Swapping residues in a nanobody against a glutathione transferase

The target was a glutathione transferase from Panagrolaimus superbus.

Target sequence: MFALQCQDALEAVHPWIVSAIRKESEEKIAEAWNNIAVPKFRDTFGKYFEAQLKKNGSGYLIGDKISWVDFIAASFCDVMVYRGNSSALDEFPLLKTFWKNIYANPKLAAAIEKEHSYSF

Starting nanobody, numbered sequentially along the chain: QVQLVESGGGLVQAGGSLRLSCAASGFTIFFSEFYWYRQAPGKEREWVAAIAIRFNVTEYADSVKGRFTISRDNAKNTVYLQMNSLKPEDTAVYYCYVERRGRYWGQGTQVTVSA

Predicted starting complex, target first:
């Protein structure tokens, strides 16, 4: 279930990722973001994982302990916020809290702090 | 501090293979987009390959597609470029590059493909 939802979400935003890493024009990257990635993120990944977090109730996507699915989903949220639109999670409060909590995990904290500190 | 160190370049005959490495330090590569560029004598630096590591999305310049493969090893914090079926036209200094909250280049590794 979760692997299929992550794959569907990745396929939905794939044109934007490709445009960005090929360094296409700013106009083409923005078009892929605004017209493809944001609507599909909102209607698939965002809605699905927000509902799953509400259903599971633990602060994790599966069970009551952190797992690899949580890292992948949080990483996708991080890309949407830092490389796309800083308000991307505003309509998904559980997912926003989830992203922040996973990124506070000690296994990731040092790497995340170092990356954010380079954003001067 | 972000540092990128390329290795694995050398002299090889046409049709041969080489594997370049780009060892990264100062950050974890999982969150990054990595690029290989190359620059032949007298030419502008040109893009070769890219990987969005966390999503495993790869893209290649048309001139190398099917012959080169970009990959990574997150545990070794290293990005690779496997270069097969090498041609004299692939002769260049190869650079790895990461764009995060700044632009960081390695110092380059020479690849020379003889006829």
């Amino acid at each position: 279930m979760f692997a299929l939802q992550c794959q569907d979400a990745l396929e939905a935003v794939h044109p934007w990722i490709v445009s960005a890493i090929r360094k296409e024009s700013e106009e083409k990257i923005a078009e892929a973001w605004n017209n493809i990635a944001v609507p599909k993120f909102r209607d698939t990944f965002g809605k699905y994982f927000e509902a799953q977090l509400k259903k599971n109730g633990s602060g994790y996507l599966i069970g009551d302990k952190i797992s690899w699915v949580d890292f992948i989903a949080a990483s996708f949220c991080d890309v949407m916020v830092y490389r796309g639109n800083s308000s991307a999670l505003d309509e998904f409060p559980l997912l926003k809290t989830f992203w922040k909590n996973i990124y506070a995990n000690p296994k990731l904290a040092a790497a995340i702090e170092k990356e954010h500190s380079y954003s001067f | 501090q972000v540092q990128l160190v390329e290795s694995g370049g050398g002299l090889v005959q046409a049709g041969g293979s080489l594997r370049l490495s780009c060892a990264a330090s100062g950050f974890t590569i999982f969150f990054s987009e990595f690029y290989w560029y190359r620059q032949a004598p007298g030419k502008e630096r040109e893009w070769v390959a890219a990987i969005a590591i966390r999503f495993n999305v790869t893209e290649y310049a048309d001139s190398v597609k099917g012959r080169f493969t970009i990959s990574r090893d997150n545990a070794k914090n290293t990005v690779y470029l496997q270069m097969n079926s090498l041609k004299p036209e692939d002769t260049a200094v190869y650079y790895c590059y990461v764009e995060r909250r700044g632009r960081y280049w390695g110092q380059g590794t020479q690849v020379t493909v003889s006829a």

All structures and outcomes here were predicted by computer, and none was measured in an experiment.

The first trial made R54L+V57I+R101F in the nanobody. In CDR2, R54 formed a salt bridge with target D78 but lay near the like-charged target R83, and V57 rested against target H14 and I17. R101 in CDR3 grazed target Y82. The result was a predicted loss. The model could not place the variant reliably, so no single swap could be blamed, and the starting design remained the current lead.

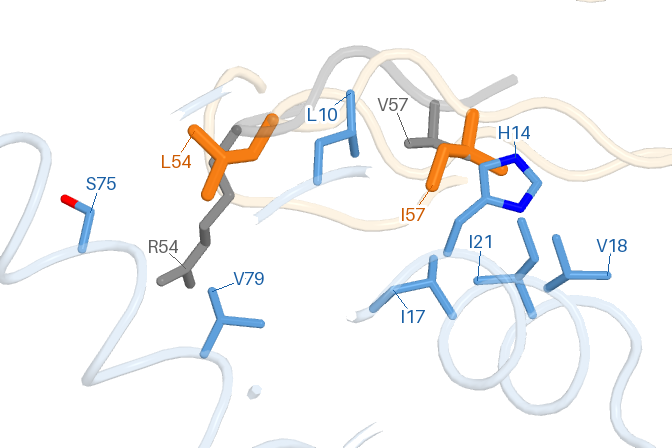
R54L+V57I near target L10, H14, I17 and V79, with old side chains gray, new ones orange and target residues blue. Only one of the repeated predictions is pictured each time, with dashes for its possible hydrogen bonds; the text goes by what most predictions agree on, which may be fewer bonds.

Trial 2 tried F30I+F34L in CDR1, where F30 brushed target I72 and S75 and F34 had no lasting contact. The variant came out behind in the prediction. Neither new residue held on to the target, and the contacts offered little explanation.

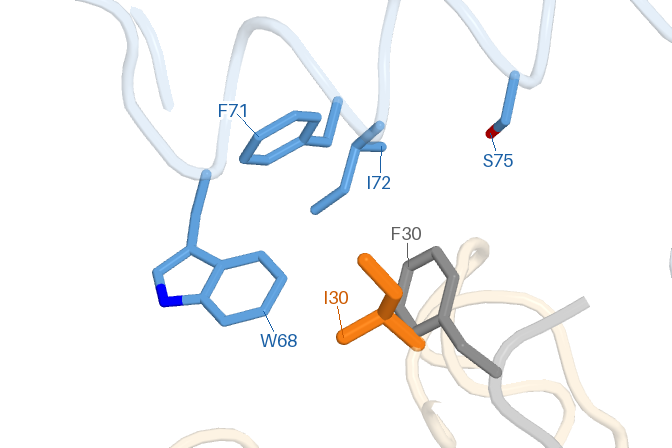
F30I beside target F71, I72 and S75.

Trial 3 combined R54L+N56G+R101F, again replacing the arginines near target D78 and Y82, along with a CDR2 asparagine that had no stable partner. By the score, it was far inferior. No dependable pose emerged, although the glycine may have loosened the loop.

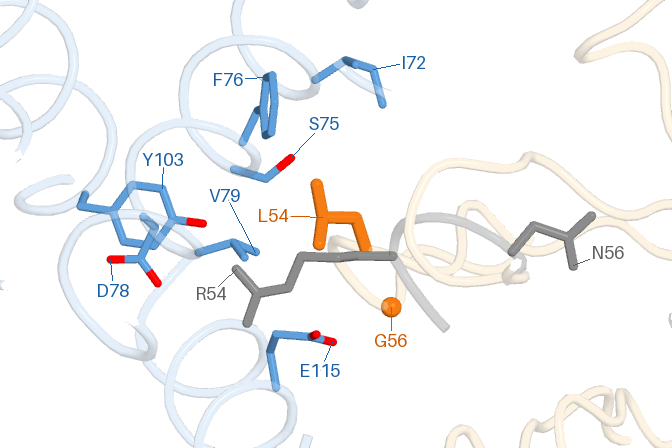
R54L+N56G near target S75, F76, D78 and V79.

Trial 4, S32Y+R100F, put aromatic rings at CDR1 and CDR3 positions that had no consistent target contact. The model rated the variant less likely to bind. Its placement was uncertain, perhaps because the rings did not fit their surroundings.

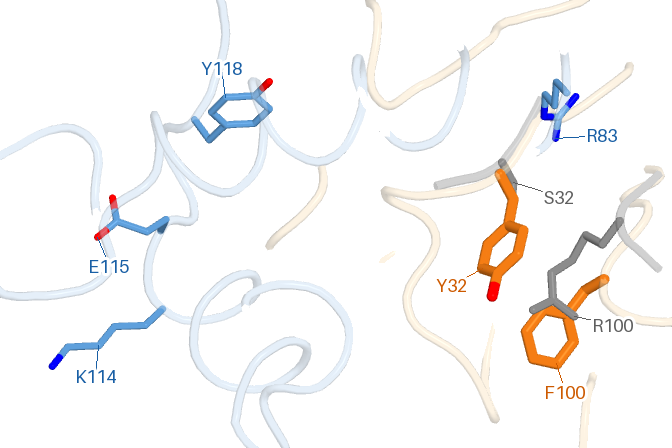
S32Y+R100F with target R83, E115 and Y118.

Trial 5 made G26L+Y97L, at the start of CDR1 and the base of CDR3. Neither old residue engaged the target steadily. A large predicted loss followed, with no trustworthy pose. Lost contacts could not explain it, but the swaps may have disturbed the loops' shapes.

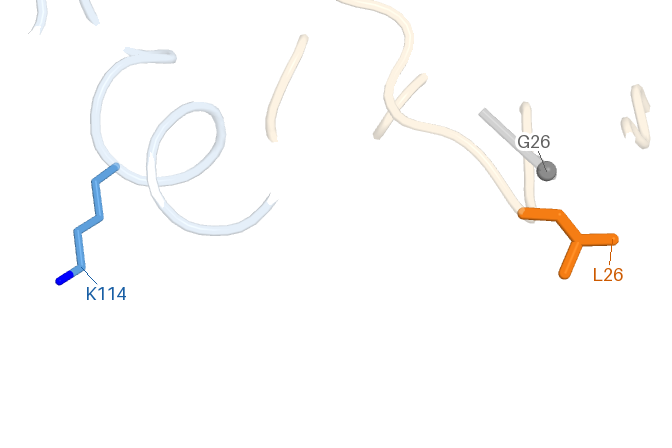
G26L near target K114.

Trial 6 changed CDR1 with G26R+F30W+Y35F. G26 had no regular partner, F30 lightly met target I72 and S75, and Y35 lay against target I21 and K23. This variant finished far behind in the prediction and could not be placed with confidence. Losing the glycine's flexibility, enlarging residue 30 or removing the tyrosine hydroxyl could each have contributed.

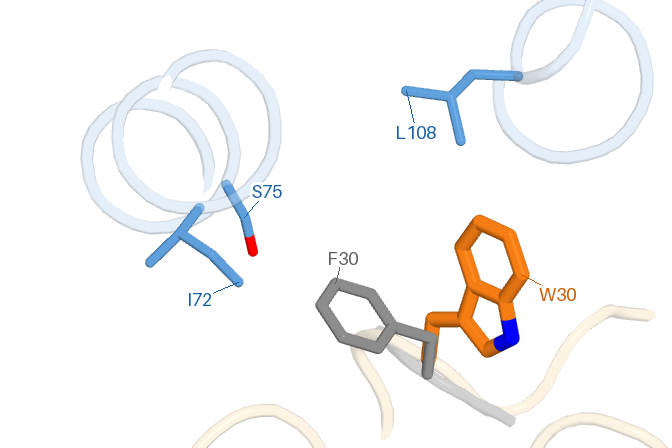
F30W laid onto the earlier pose, near target I72, S75 and L108.

Trial 7 was T28V+E99V. T28 in CDR1 made no sustained contact, while E99 in CDR3 formed a salt bridge with target K23. The score judged the pair much inferior. The pose was unreliable, but valine cannot pair with a lysine's charge, making the missing bridge a plausible cause.

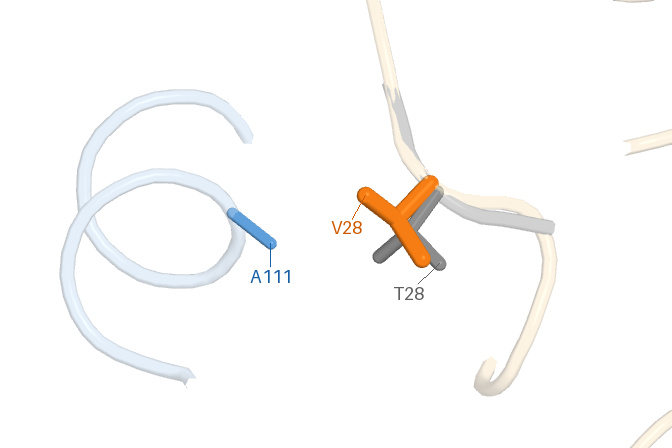
T28V laid onto the earlier pose, near target A111.

Trial 8 introduced Y35L+A52Y. Y35 leaned on target I21 and K23, and A52 in CDR2 just reached target I17 and I21. By the model, binding became much less likely. No clear pose was found, and trading a ring at one position for a ring at the other may have spoiled the fit around target I21.

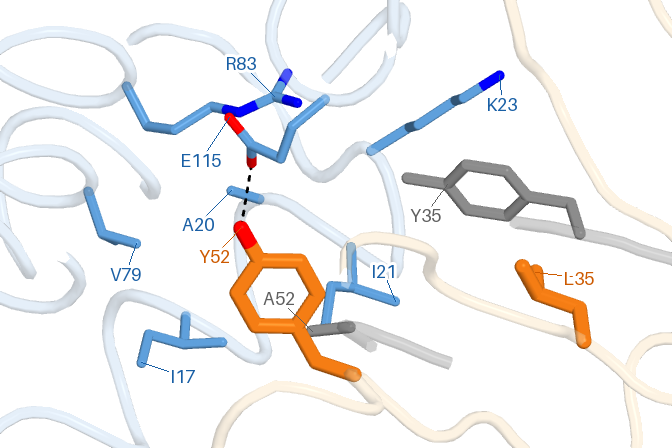
Y35L+A52Y around target I17, A20, I21 and K23.

Trial 9, F27M+Y35H, replaced a CDR1 phenylalanine with no steady contact and the tyrosine against target I21 and K23. It brought a large predicted loss and no settled pose. The repeated setbacks suggested that Y35 mattered, although it was never changed alone.

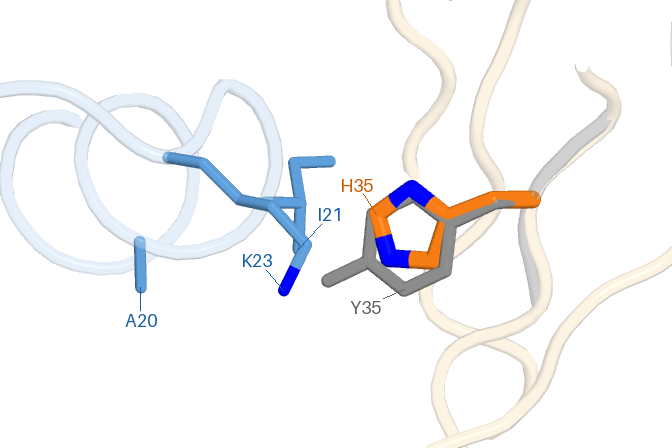
Y35H laid onto the earlier pose, beside target A20, I21 and K23.

Trial 10 paired F30I+R54L, replacing the ring that skimmed target I72 and S75 and the arginine near target D78 and R83. The variant came out far ahead in the prediction and became the current lead. The pose shifted, and L54 settled against target L10, S75 and F76, while I30 made no lasting contact. Nanobody F31 moved from target Y103 to target F71 and S75, Y35 gained a hydrogen bond to target R83, and V57 let go of target I17.

Leucine probably suited this largely nonpolar patch, and it removed a positive charge near target R83. Still, both swaps had appeared in losing combinations, so neither could take the credit alone.

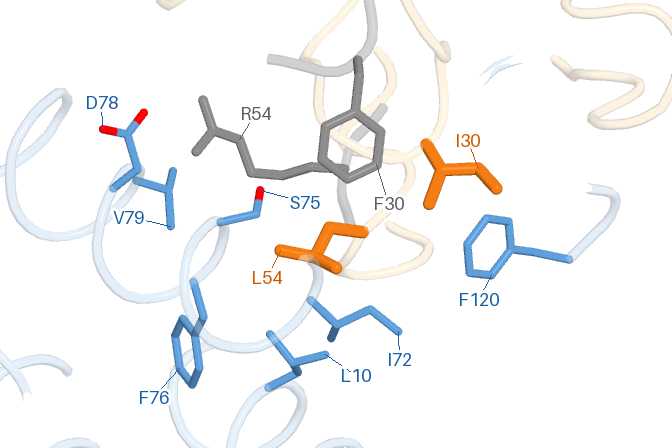
F30I+R54L near target L10, S75, F76 and D78.

Trial 11 applied F27L+F31Y+L54E to the current lead. F27 grazed target E113 and H116, F31 sat on target F71 and S75, and L54 on target L10, S75 and F76. This design was far inferior by the score. L27 had no stable contact, Y31 moved to target E113, and E54 lay against target Y118 and hydrogen-bonded to it. Among other changes, nanobody R100 lost a hydrogen bond to the backbone of target S75. The more polar residues at 31 and 54 probably suited the nonpolar patch poorly.

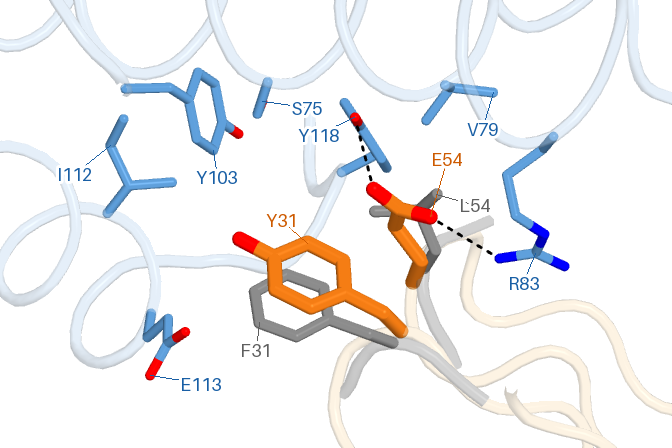
F31Y+L54E with the old binder laid onto the new pose, near target S75, E113 and Y118.

Trial 12 made F27I+E99W. F27 lightly touched target E113 and H116, while E99 now rested on target Y82 and formed a salt bridge with target R83. The model found binding far less likely and gave no convincing pose. A bulky, neutral tryptophan presumably could not stand in for the charge pair.

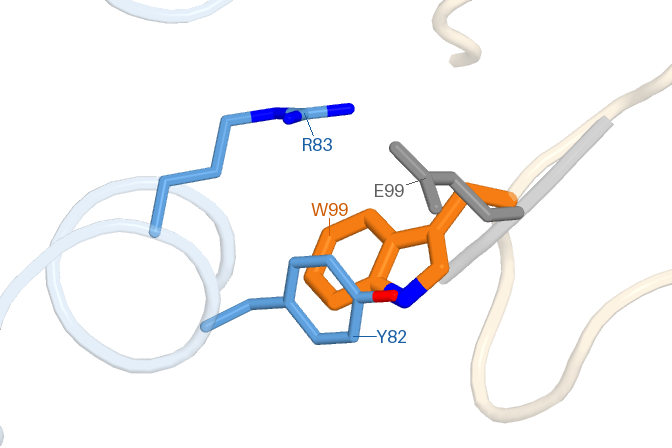
E99W laid onto the earlier pose, beside target Y82 and R83.

Trial 13 was F27G+I30H+G102R. F27 sat at the fringe of target E113 and H116, and neither I30 nor G102 in CDR3 had a steady partner. The outcome was a predicted gain, and all three swaps passed into the current lead. Only H30 made lasting contact, against target I112 and H116. In CDR3, R100 gained packing on target D78 and R101 on target Y82, while E99 left target Y82 and gained a backbone hydrogen bond to target R83. The histidine and the reseated loop may both have helped.

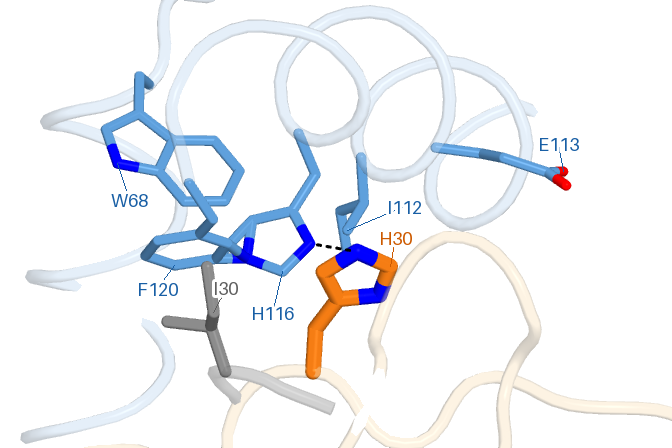
I30H near target I112, E113 and H116.

Trial 14 tested F55Y+V57I+R100V. F55 in CDR2 nestled among target L10, V13, I17, F76 and V79, and V57 touched target H14. R100 hydrogen-bonded to target S75, lay along target D78 and V79, and formed a salt bridge with that aspartate. The variant fell far behind in the prediction, without a reliable pose. Valine could not make the arginine's polar bonds, and the tyrosine hydroxyl may have fitted poorly among greasy side chains.

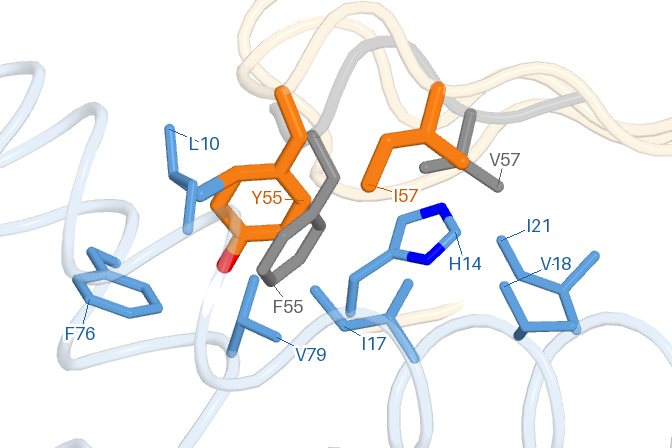
F55Y+V57I near target L10, H14, I17, F76 and V79.

Trial 15 combined F55Y+Y97L+R101Y. F55 occupied its hydrophobic patch, Y97 brushed target K23, and R101 lay against target D78, Y82 and Y103, forming a salt bridge with the aspartate. The predicted loss was large and the placement uncertain. Removing that bridge may have compounded a poor fit at position 55.

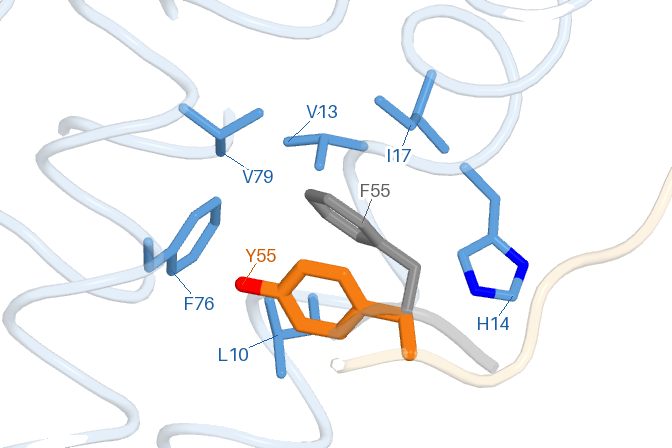
F55Y laid onto the earlier pose, among target L10, V13, I17, F76 and V79.

Trial 16 made F31R+F55S+E99D. F31 rested on target I72 and S75, F55 covered the patch around target F76, and E99 formed salt bridges with target K23 and R83. It scored as far inferior, and no firm pose was found. Both rings' packing was probably lost, and aspartate, though still negative, may have been too short.

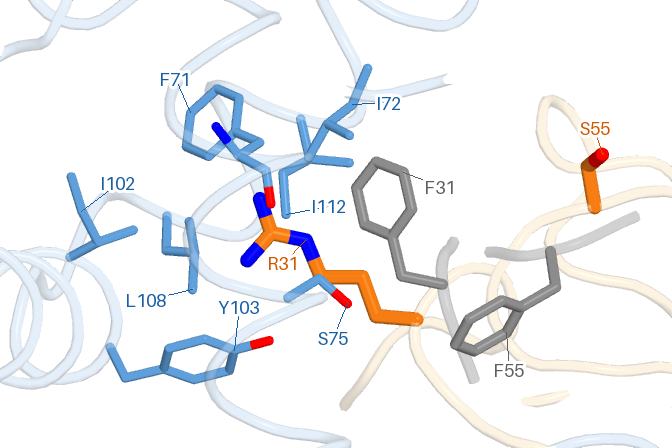
F31R+F55S laid onto the earlier pose, near target F71, I72 and S75.

Trial 17 tried E33D+F55Y+R101Q. E33 in CDR1 pressed against target R83 in a salt bridge, F55 sat in its nonpolar patch, and R101 paired with target D78. Binding was much less likely by the model, which left the pose unresolved. Even these modest swaps shortened an acid, added a hydroxyl and removed a charge, any of which might have hurt.

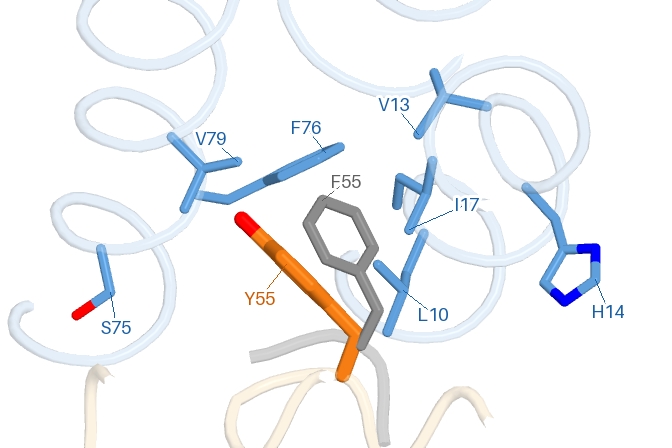
F55Y near target L10, I17, F76 and V79.

Trial 18 introduced T28I+A50M+F55M. T28 skimmed target I112, A50 in CDR2 touched target I21, and F55 lay among target L10, V13, I17, F76 and V79. The design ended far behind in the prediction, with no credible pose. Methionine may have crowded position 50 or failed to reproduce the ring's shape at 55.

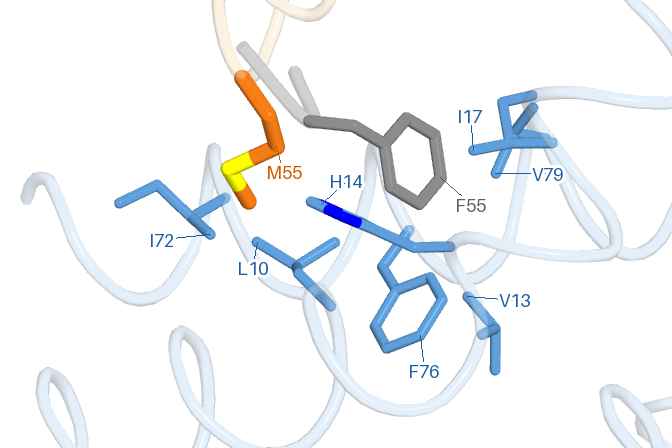
F55M laid onto the earlier pose, among target L10, V13, I17, F76 and V79.

The best design overall came from trial 13 and carried F27G+I30H+G102R on top of F30I+R54L, leaving histidine at position 30. It was far superior to the start by the score, and its interface was predicted with confidence.

Best nanobody: QVQLVESGGGLVQAGGSLRLSCAASGGTIHFSEFYWYRQAPGKEREWVAAIAILFNVTEYADSVKGRFTISRDNAKNTVYLQMNSLKPEDTAVYYCYVERRRRYWGQGTQVTVSA

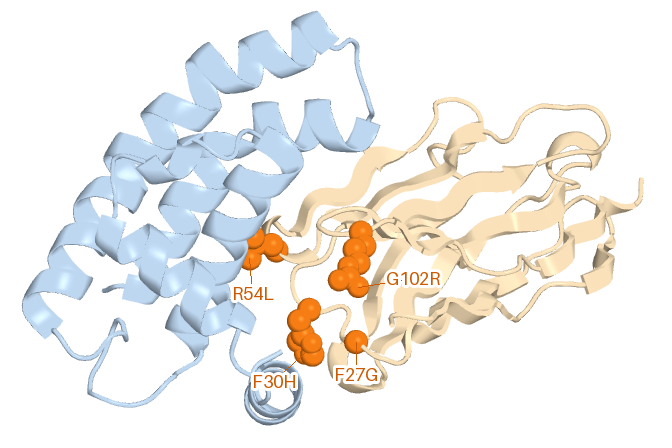
The final complex, with the target pale blue, the nanobody pale orange and side chains that differ from the start as orange spheres.

Against this target, the predictions favor nonpolar side chains on the helical surface formed by target L10, V13, I17, I72, F76 and V79, supplied by nanobody F31, L54 and F55. Beside them, they favor small alanines at nanobody positions 50 and 52 against target I21, a tyrosine at 35 that also hydrogen-bonds to target R83, and a histidine at 30 against target I112 and H116.

They also favor matched charges around that surface: nanobody E33 and E99 for target R83, E99 for target K23, and R100 and R101 for target D78. Nanobody E59, W47 and the backbone of Y60 held target R22, although they were never varied.

The predictions argue against polar or charged residues at nanobody positions 31, 54 and 55, replacing Y35 or F55 even with close relatives, enlarging the alanines, and shortening or neutralizing the salt-bridging residues of the best design. Because every trial combined swaps, these preferences remain inferences from groups of changes.